The binder covers a patch on a bacterial EVE domain-containing protein where loops, a short helical stretch and neighboring strands meet. Hydrophobic side chains lie there among charged and polar ones, and the binder faces them with helices 2 and 4.

Target: MKNNIETDYLIFVSSDGKKNGYEIFNDRIKQNLWPIYVKTPQLINVKIGKKIIFYIAGNGVNSQHFIASAIIDRIEDQKNTDSDPNQEFKQILFNVKFSNLKKFNKYINIKDHIDQLTFIEKNKRSIYGLYFQGGVCKINKQSYEYIINHS

Starting binder: SVVEDAKELLKEVYREGSKKVREAADVIVKVLREAEEEKAKKGLKILRKGVKEILKKVKKLKKEGKSQKEIDKEMLVGVAKTLREVLKILQKD

Predicted structure:
Amino acid sequence: MKNNIETDYLIFVSSDGKKNGYEIFNDRIKQNLWPIYVKTPQLINVKIGKKIIFYIAGNGVNSQHFIASAIIDRIEDQKNTDSDPNQEFKQILFNVKFSNLKKFNKYINIKDHIDQLTFIEKNKRSIYGLYFQGGVCKINKQSYEYIINHS
Amino acid sequence: SVVEDAKELLKEVYREGSKKVREAADVIVKVLREAEEEKAKKGLKILRKGVKEILKKVKKLKKEGKSQKEIDKEMLVGVAKTLREVLKILQKD
Repeated sequence: MKNNIETDYLIFVSSDGKKNGYEIFNDRIKQNLWPIYVKTPQLINVKIGKKIIFYIAGNGVNSQHFIASAIIDRIEDQKNTDSDPNQEFKQILFNVKFSNLKKFNKYINIKDHIDQLTFIEKNKRSIYGLYFQGGVCKINKQSYEYIINHS
Repeated sequence: SVVEDAKELLKEVYREGSKKVREAADVIVKVLREAEEEKAKKGLKILRKGVKEILKKVKKLKKEGKSQKEIDKEMLVGVAKTLREVLKILQKD
């Protein structure tokens, strides 16, 4: 039976917006503030101590790659200046700060490894982008370790 | 159940709110469904307080003649605040 076994591993996704996803990732890391919104998936699992892999979605520079890892170190409540004025339902609930940030020496193209990432169902490999919608994806230990070992 | 009680508490928010407000309220129900039962019960108490505050503000805004758009905006802010308060309980060890 499935289990409440494993919630230790998450992918945080940076997607294209006003800037490409890689630029947005770098901005958020520089500020050490990663926003979590009302509609972000896996809200109950975004907790201190979780191990994170960062993924760049979209079509820009370094897109479709896993690029870094970190650990959730701190959660800070919303501040009034953190809201997105252009999207009323994108209210920021809280921000995440990281420790142990490590950019990979070699960014990992998901397309080269899709068959080995067991968090992705076999029948959904051609549409893997669905797993990354909303900005947070829960993954299993095998997938986390696979990505780390190839970084 | 906690989930059915949550839906009952949110009934008026669902009736009064736009699609965006209702979608945000759905997130509260979802996180309570995913939570361990004792934490979900504590979250339900927080939800009750949050809903009362939201509906009080809606009544005030209606008396002030505010548009539905402004009311929806304030409802969304209130639902998001309530969600965050519920999450704080659910995220504790």

None of these binders has been made or assayed, so every structure and outcome is a prediction. Each mutation is made in the binder and judged against the incumbent, the best design so far.

## R84Q

R84, on helix 4, forms a salt bridge with target D77 and rests against target L93 and F94. With glutamine, predicted stability is about the same, and the incumbent stays. Q84 loses the bridge but hydrogen-bonds to the target backbone at Q78 and L93, which may compensate.

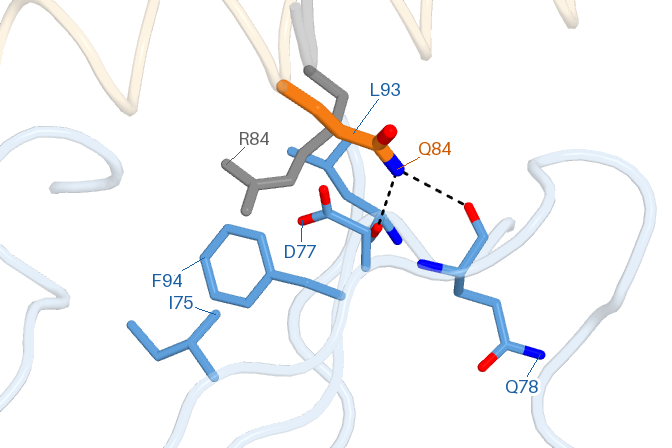
R84Q beside target D77, Q78, L93 and F94, with the old side chain gray, the new one orange and target residues blue. The close-ups each come from a single predicted structure, whose polar contacts are dashed; the text counts only contacts that most of the models share.

## L87Y

L87, a turn further along, lies against target L43. Tyrosine makes the binder far less likely to bind, by the model, and is rejected. No reliable pose emerges, so there are no contacts to read; a large ring with a hydroxyl may simply not fit here.

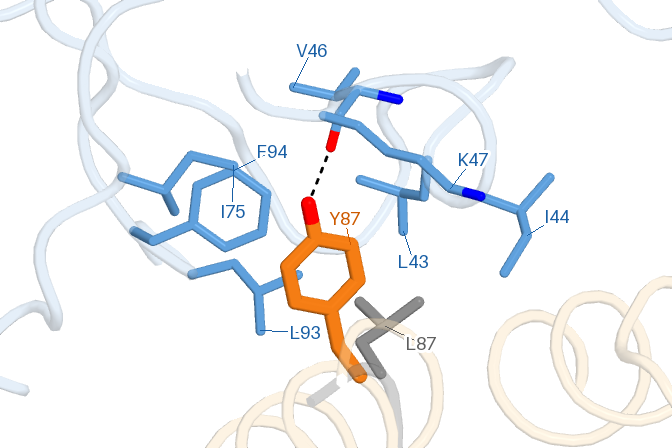
L87Y with target L43, I44, V46 and L93.

## E37P

E37, in helix 3, has no lasting contact with the target. Proline leaves the predicted complex about as stable and is not kept. It makes no steady contact either, which probably explains the indifference.

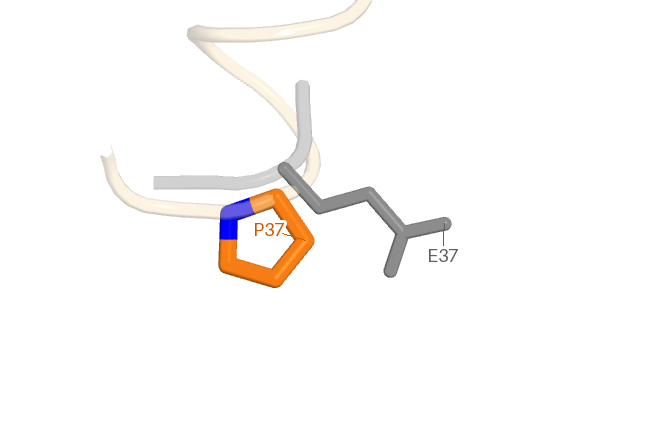
E37P, with no target residue near enough to draw.

## R84V

Valine replaces the arginine that reaches target D77, L93 and F94. This is predicted to destabilize the complex, so R84 stays. V84 touches only target L93, and binder L83 loses target V38. Unlike glutamine, valine offers no side-chain hydrogen bond in exchange for the salt bridge, the likely difference.

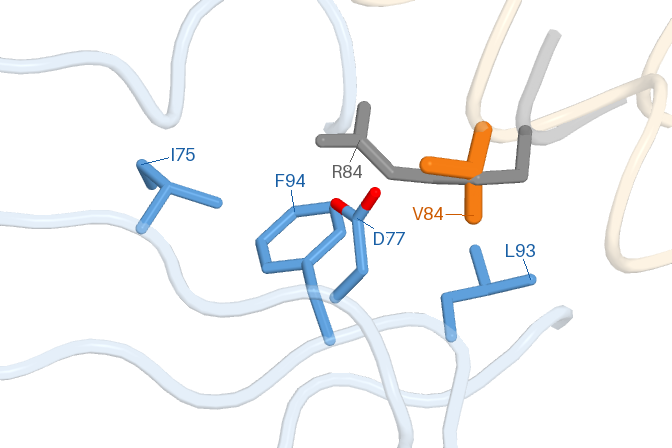
R84V with target D77, L93 and F94.

## A80L

A80, on helix 4, contacts target Q91. By the model, the leucine mutant is more likely to bind, and it becomes the incumbent. L80 also reaches target L93, plausibly filling space that alanine leaves empty. Elsewhere binder L76 meets target T81, and binder Q91 and D93 form new polar contacts with target K47, although some packing on target V38 and F94 is lost.

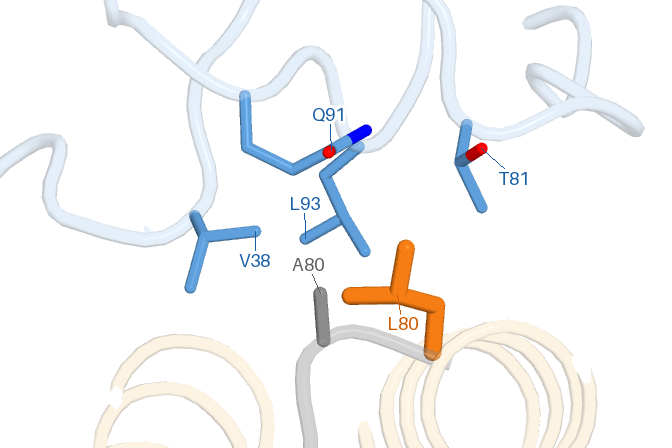
A80L among target V38, T81, Q91 and L93.

## R84F

In the new incumbent, R84 bridges to target D77, packs against target L93 and bonds to the target backbone at Q78 and L93. Phenylalanine is predicted to destabilize the complex and is dropped. The ring lies against target I75, D77 and F94, but the polar contacts go, as does binder K88's bridge to D77. As with valine, packing alone seems a poor substitute.

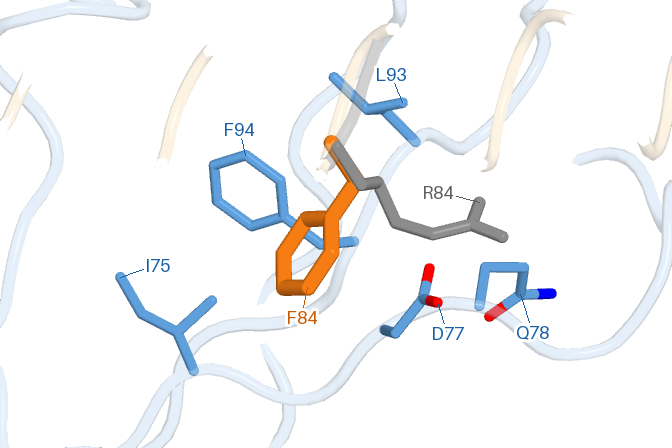
R84F with target I75, D77, Q78, L93 and F94.

## L83W

L83, on helix 4, leans on target L93. The model finds the tryptophan mutant much less likely to bind, so leucine stays. W83 adds a contact with target L43, while binder L80 loses L93. The bulky indole may crowd its neighbors, though the contacts hardly account for so large a drop.

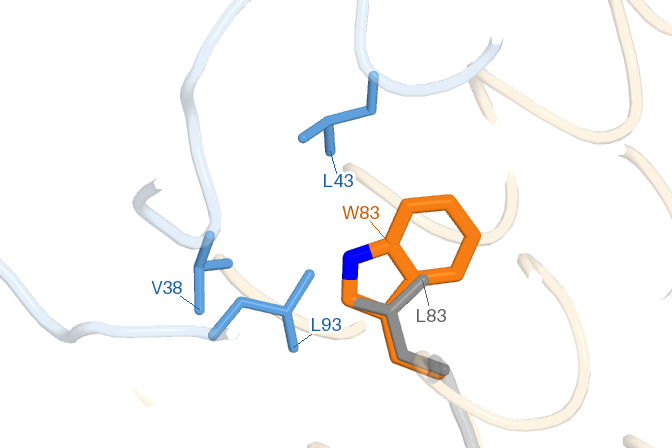
L83W with target V38, L43 and L93.

## E23D

E23, on helix 2, only grazes target K39 in this incumbent. Shortening it to aspartate makes no appreciable predicted difference, and E23 is retained. D23 forms a salt bridge with that lysine, but binder K19 also comes close to it, and the repulsion may offset the gain.

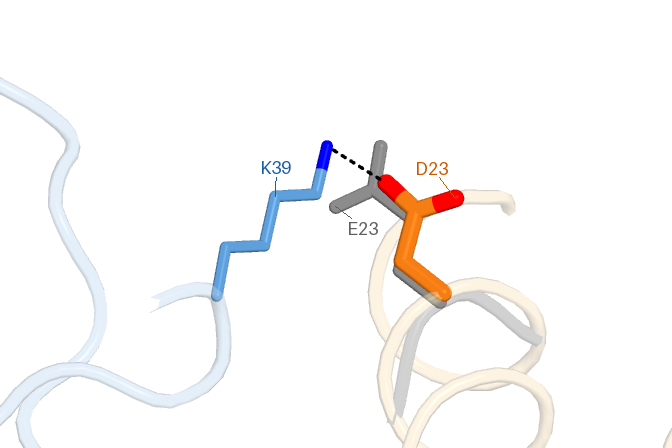
E23D opposite target K39.

## V31P

V31, within helix 2, brushes target L43 and I44. Proline is predicted to destabilize the complex severely and is discarded. P31 just touches I44, but the whole pose shifts: binder L76 and L80 lose target T81 and L93, respectively, and like charges approach each other. Proline lacks the amide hydrogen a helix needs, so backbone distortion is the probable cause.

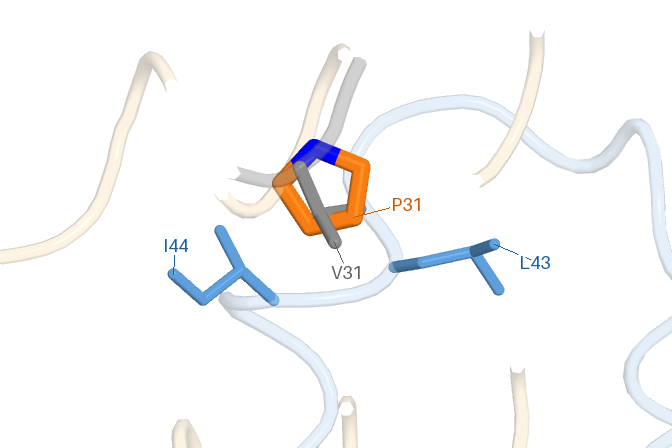
V31P near target L43 and I44.

## V27T

V27, on helix 2, sits against target V38. Threonine is predicted to stabilize the complex and joins A80L in the incumbent. Nearly the same shape as valine, T27 keeps the packing and adds a hydrogen bond to the V38 backbone, the likely source of the gain. Binder V31 also settles against target L43, while binder L80 and R84 stop packing on target L93.

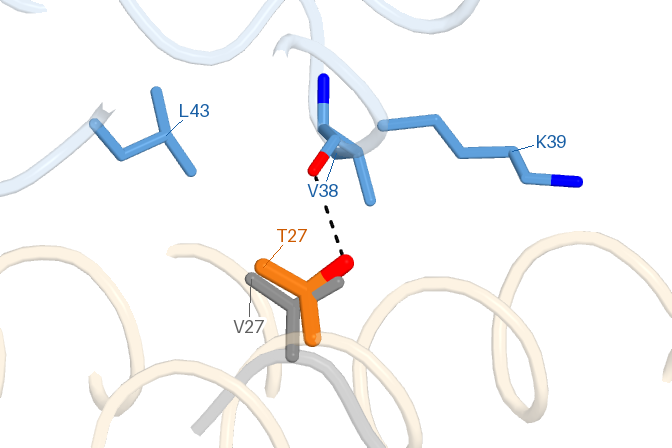
V27T with target V38, K39 and L43.

## A35G

A35, in a binder loop, makes only glancing contact with target I44. The glycine mutant is about as likely to bind, by the model, and is not adopted. G35 is just as marginal, suggesting that the methyl group contributes little.

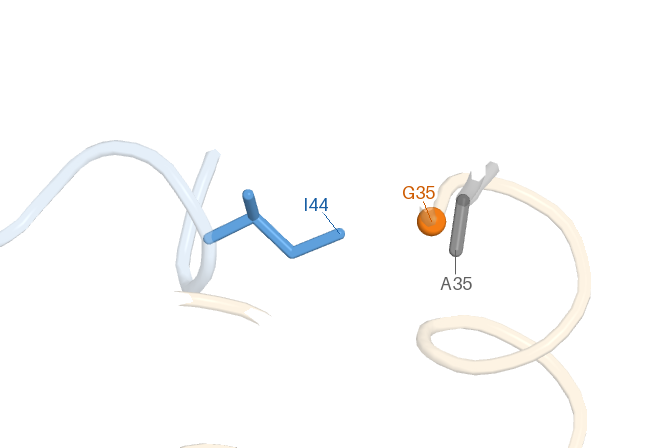
A35G beside target I44.

## D93E

The binder's C-terminal D93 forms a salt bridge with target K47. Predicted stability holds level with glutamate, and the incumbent stands. E93 makes the same bridge, so either length of acid seems to serve.

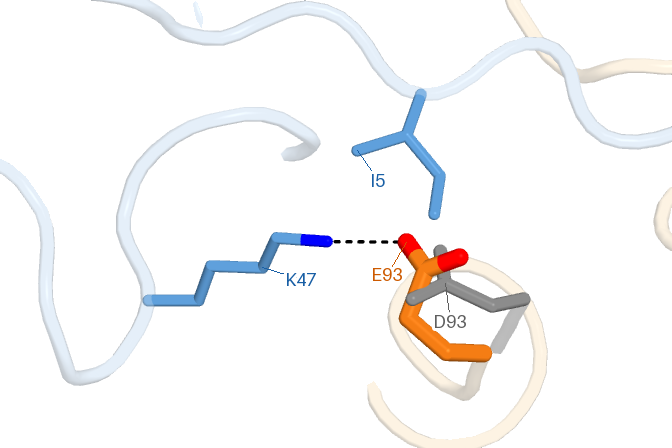
D93E with target I5 and K47.

## K73H

K73, on helix 4, scarcely reaches target T81. Histidine has no clear effect on predicted binding and is not carried forward. Its ring does pack against T81, apparently too small a gain to matter.

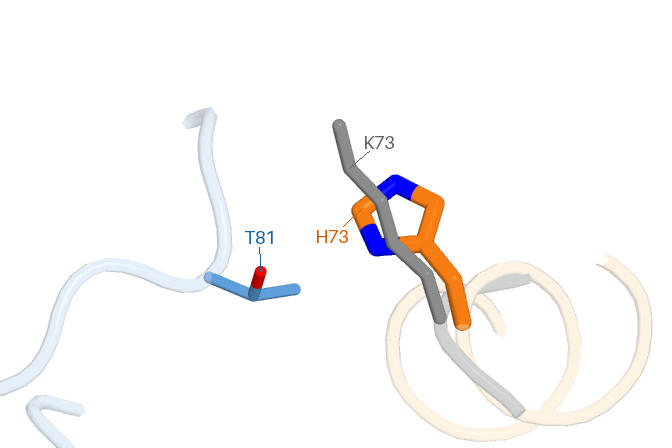
K73H next to target T81.

## L90K

L90, near the end of helix 4, lightly touches target I44. With lysine the binder is less likely to bind, by the model, so L90 remains. K90 finds no steady partner, and binder V31 and Q91 both lose contacts with target L43, though binder R84 regains its backbone bonds. The leucine may help hold this hydrophobic edge together more than its light contact suggests.

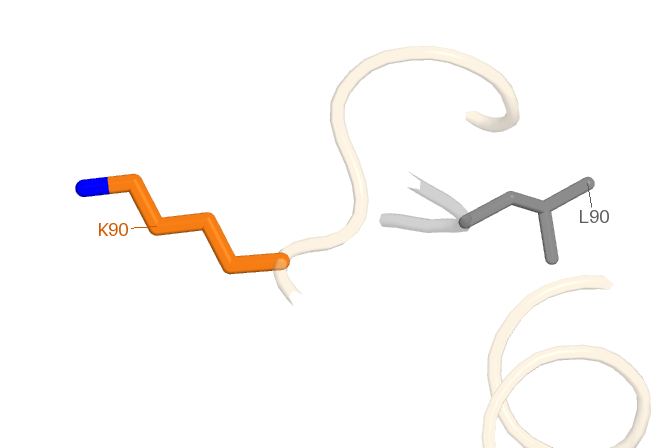
L90K, with the old binder laid onto the new pose and no target residue close enough to draw.

## T27F

T27 both packs against target V38 and bonds to its backbone. A large predicted destabilization follows the change to phenylalanine, which is rejected. F27 touches target V38 and K39 but cannot make the hydrogen bond, and binder E23, L76 and R84 each lose packing. Valine also lacks that bond, so the ring's bulk probably adds to the damage.

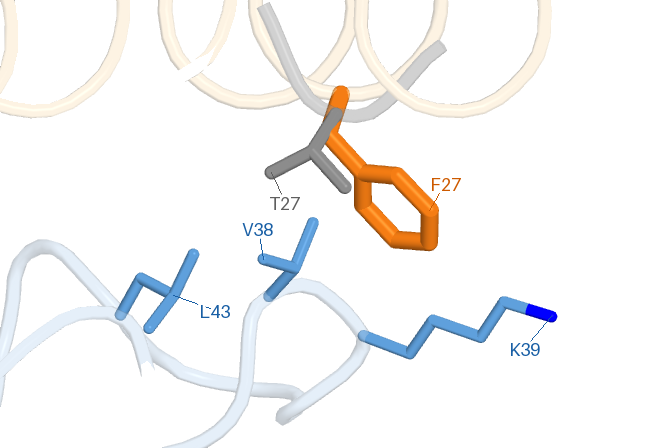
T27F with target V38, K39 and L43.

## K30R

K30, on helix 2, just skims target T40 and P41. Arginine makes the binder more likely to bind, by the model, and enters the incumbent. R30 hydrogen-bonds to the target backbone at V38 and T40, probably because its longer reach and forked guanidinium suit the loop's carbonyls. Binder R84 also recovers its backbone bonds to target Q78 and L93.

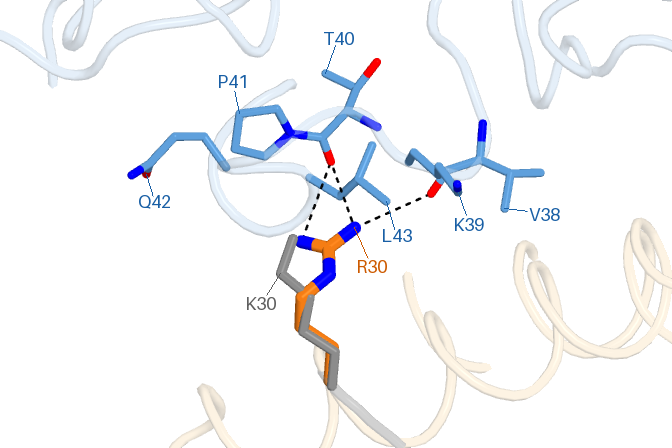
K30R along target V38, K39, T40 and P41.

## E23K

E23 now packs against target K39 and forms a salt bridge with it. Reversing the charge is predicted to destabilize the complex, and glutamate stays. K23 puts a positive charge beside that lysine, and binder R84 loses its bond to target Q78. Since aspartate is tolerated, charge seems to matter more than length.

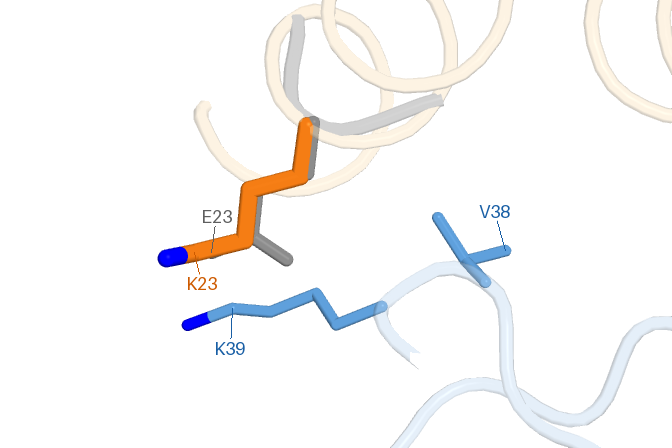
E23K opposite target V38 and K39.

## What the target wants

The best design is V27T+K30R+A80L, which the model finds far more likely to bind than the start.

Final binder: SVVEDAKELLKEVYREGSKKVREAADTIVRVLREAEEEKAKKGLKILRKGVKEILKKVKKLKKEGKSQKEIDKEMLVGVLKTLREVLKILQKD

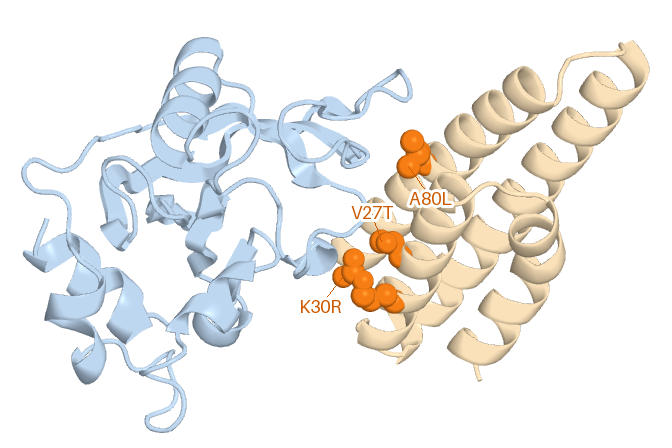
The final complex, target pale blue and binder pale orange, with the side chains changed from the start as orange spheres.

The predictions favor medium-sized aliphatic side chains over the target's hydrophobic patch: binder V31, L87 and L90 around target L43 and I44, binder L83 on target L93, and leucine rather than alanine at 80, against target Q91. They disfavor aromatics at 83 and 87, lysine at 90 and proline at 31.

Around that patch, they favor hydrogen bonds to the target's backbone. These come from a compact threonine at 27, where phenylalanine fares badly, and arginine at 30. Position 84 suits a long polar side chain, arginine or glutamine, over valine or phenylalanine. Binder Q91, never varied, bonds to the target backbone at L43 and V46.

Charges are best kept complementary, with an acid at 23 for target K39, an acid at 93 for target K47, and binder R84 and K88 facing target D77. The changes tried at 35, 37 and 73 make little predicted difference.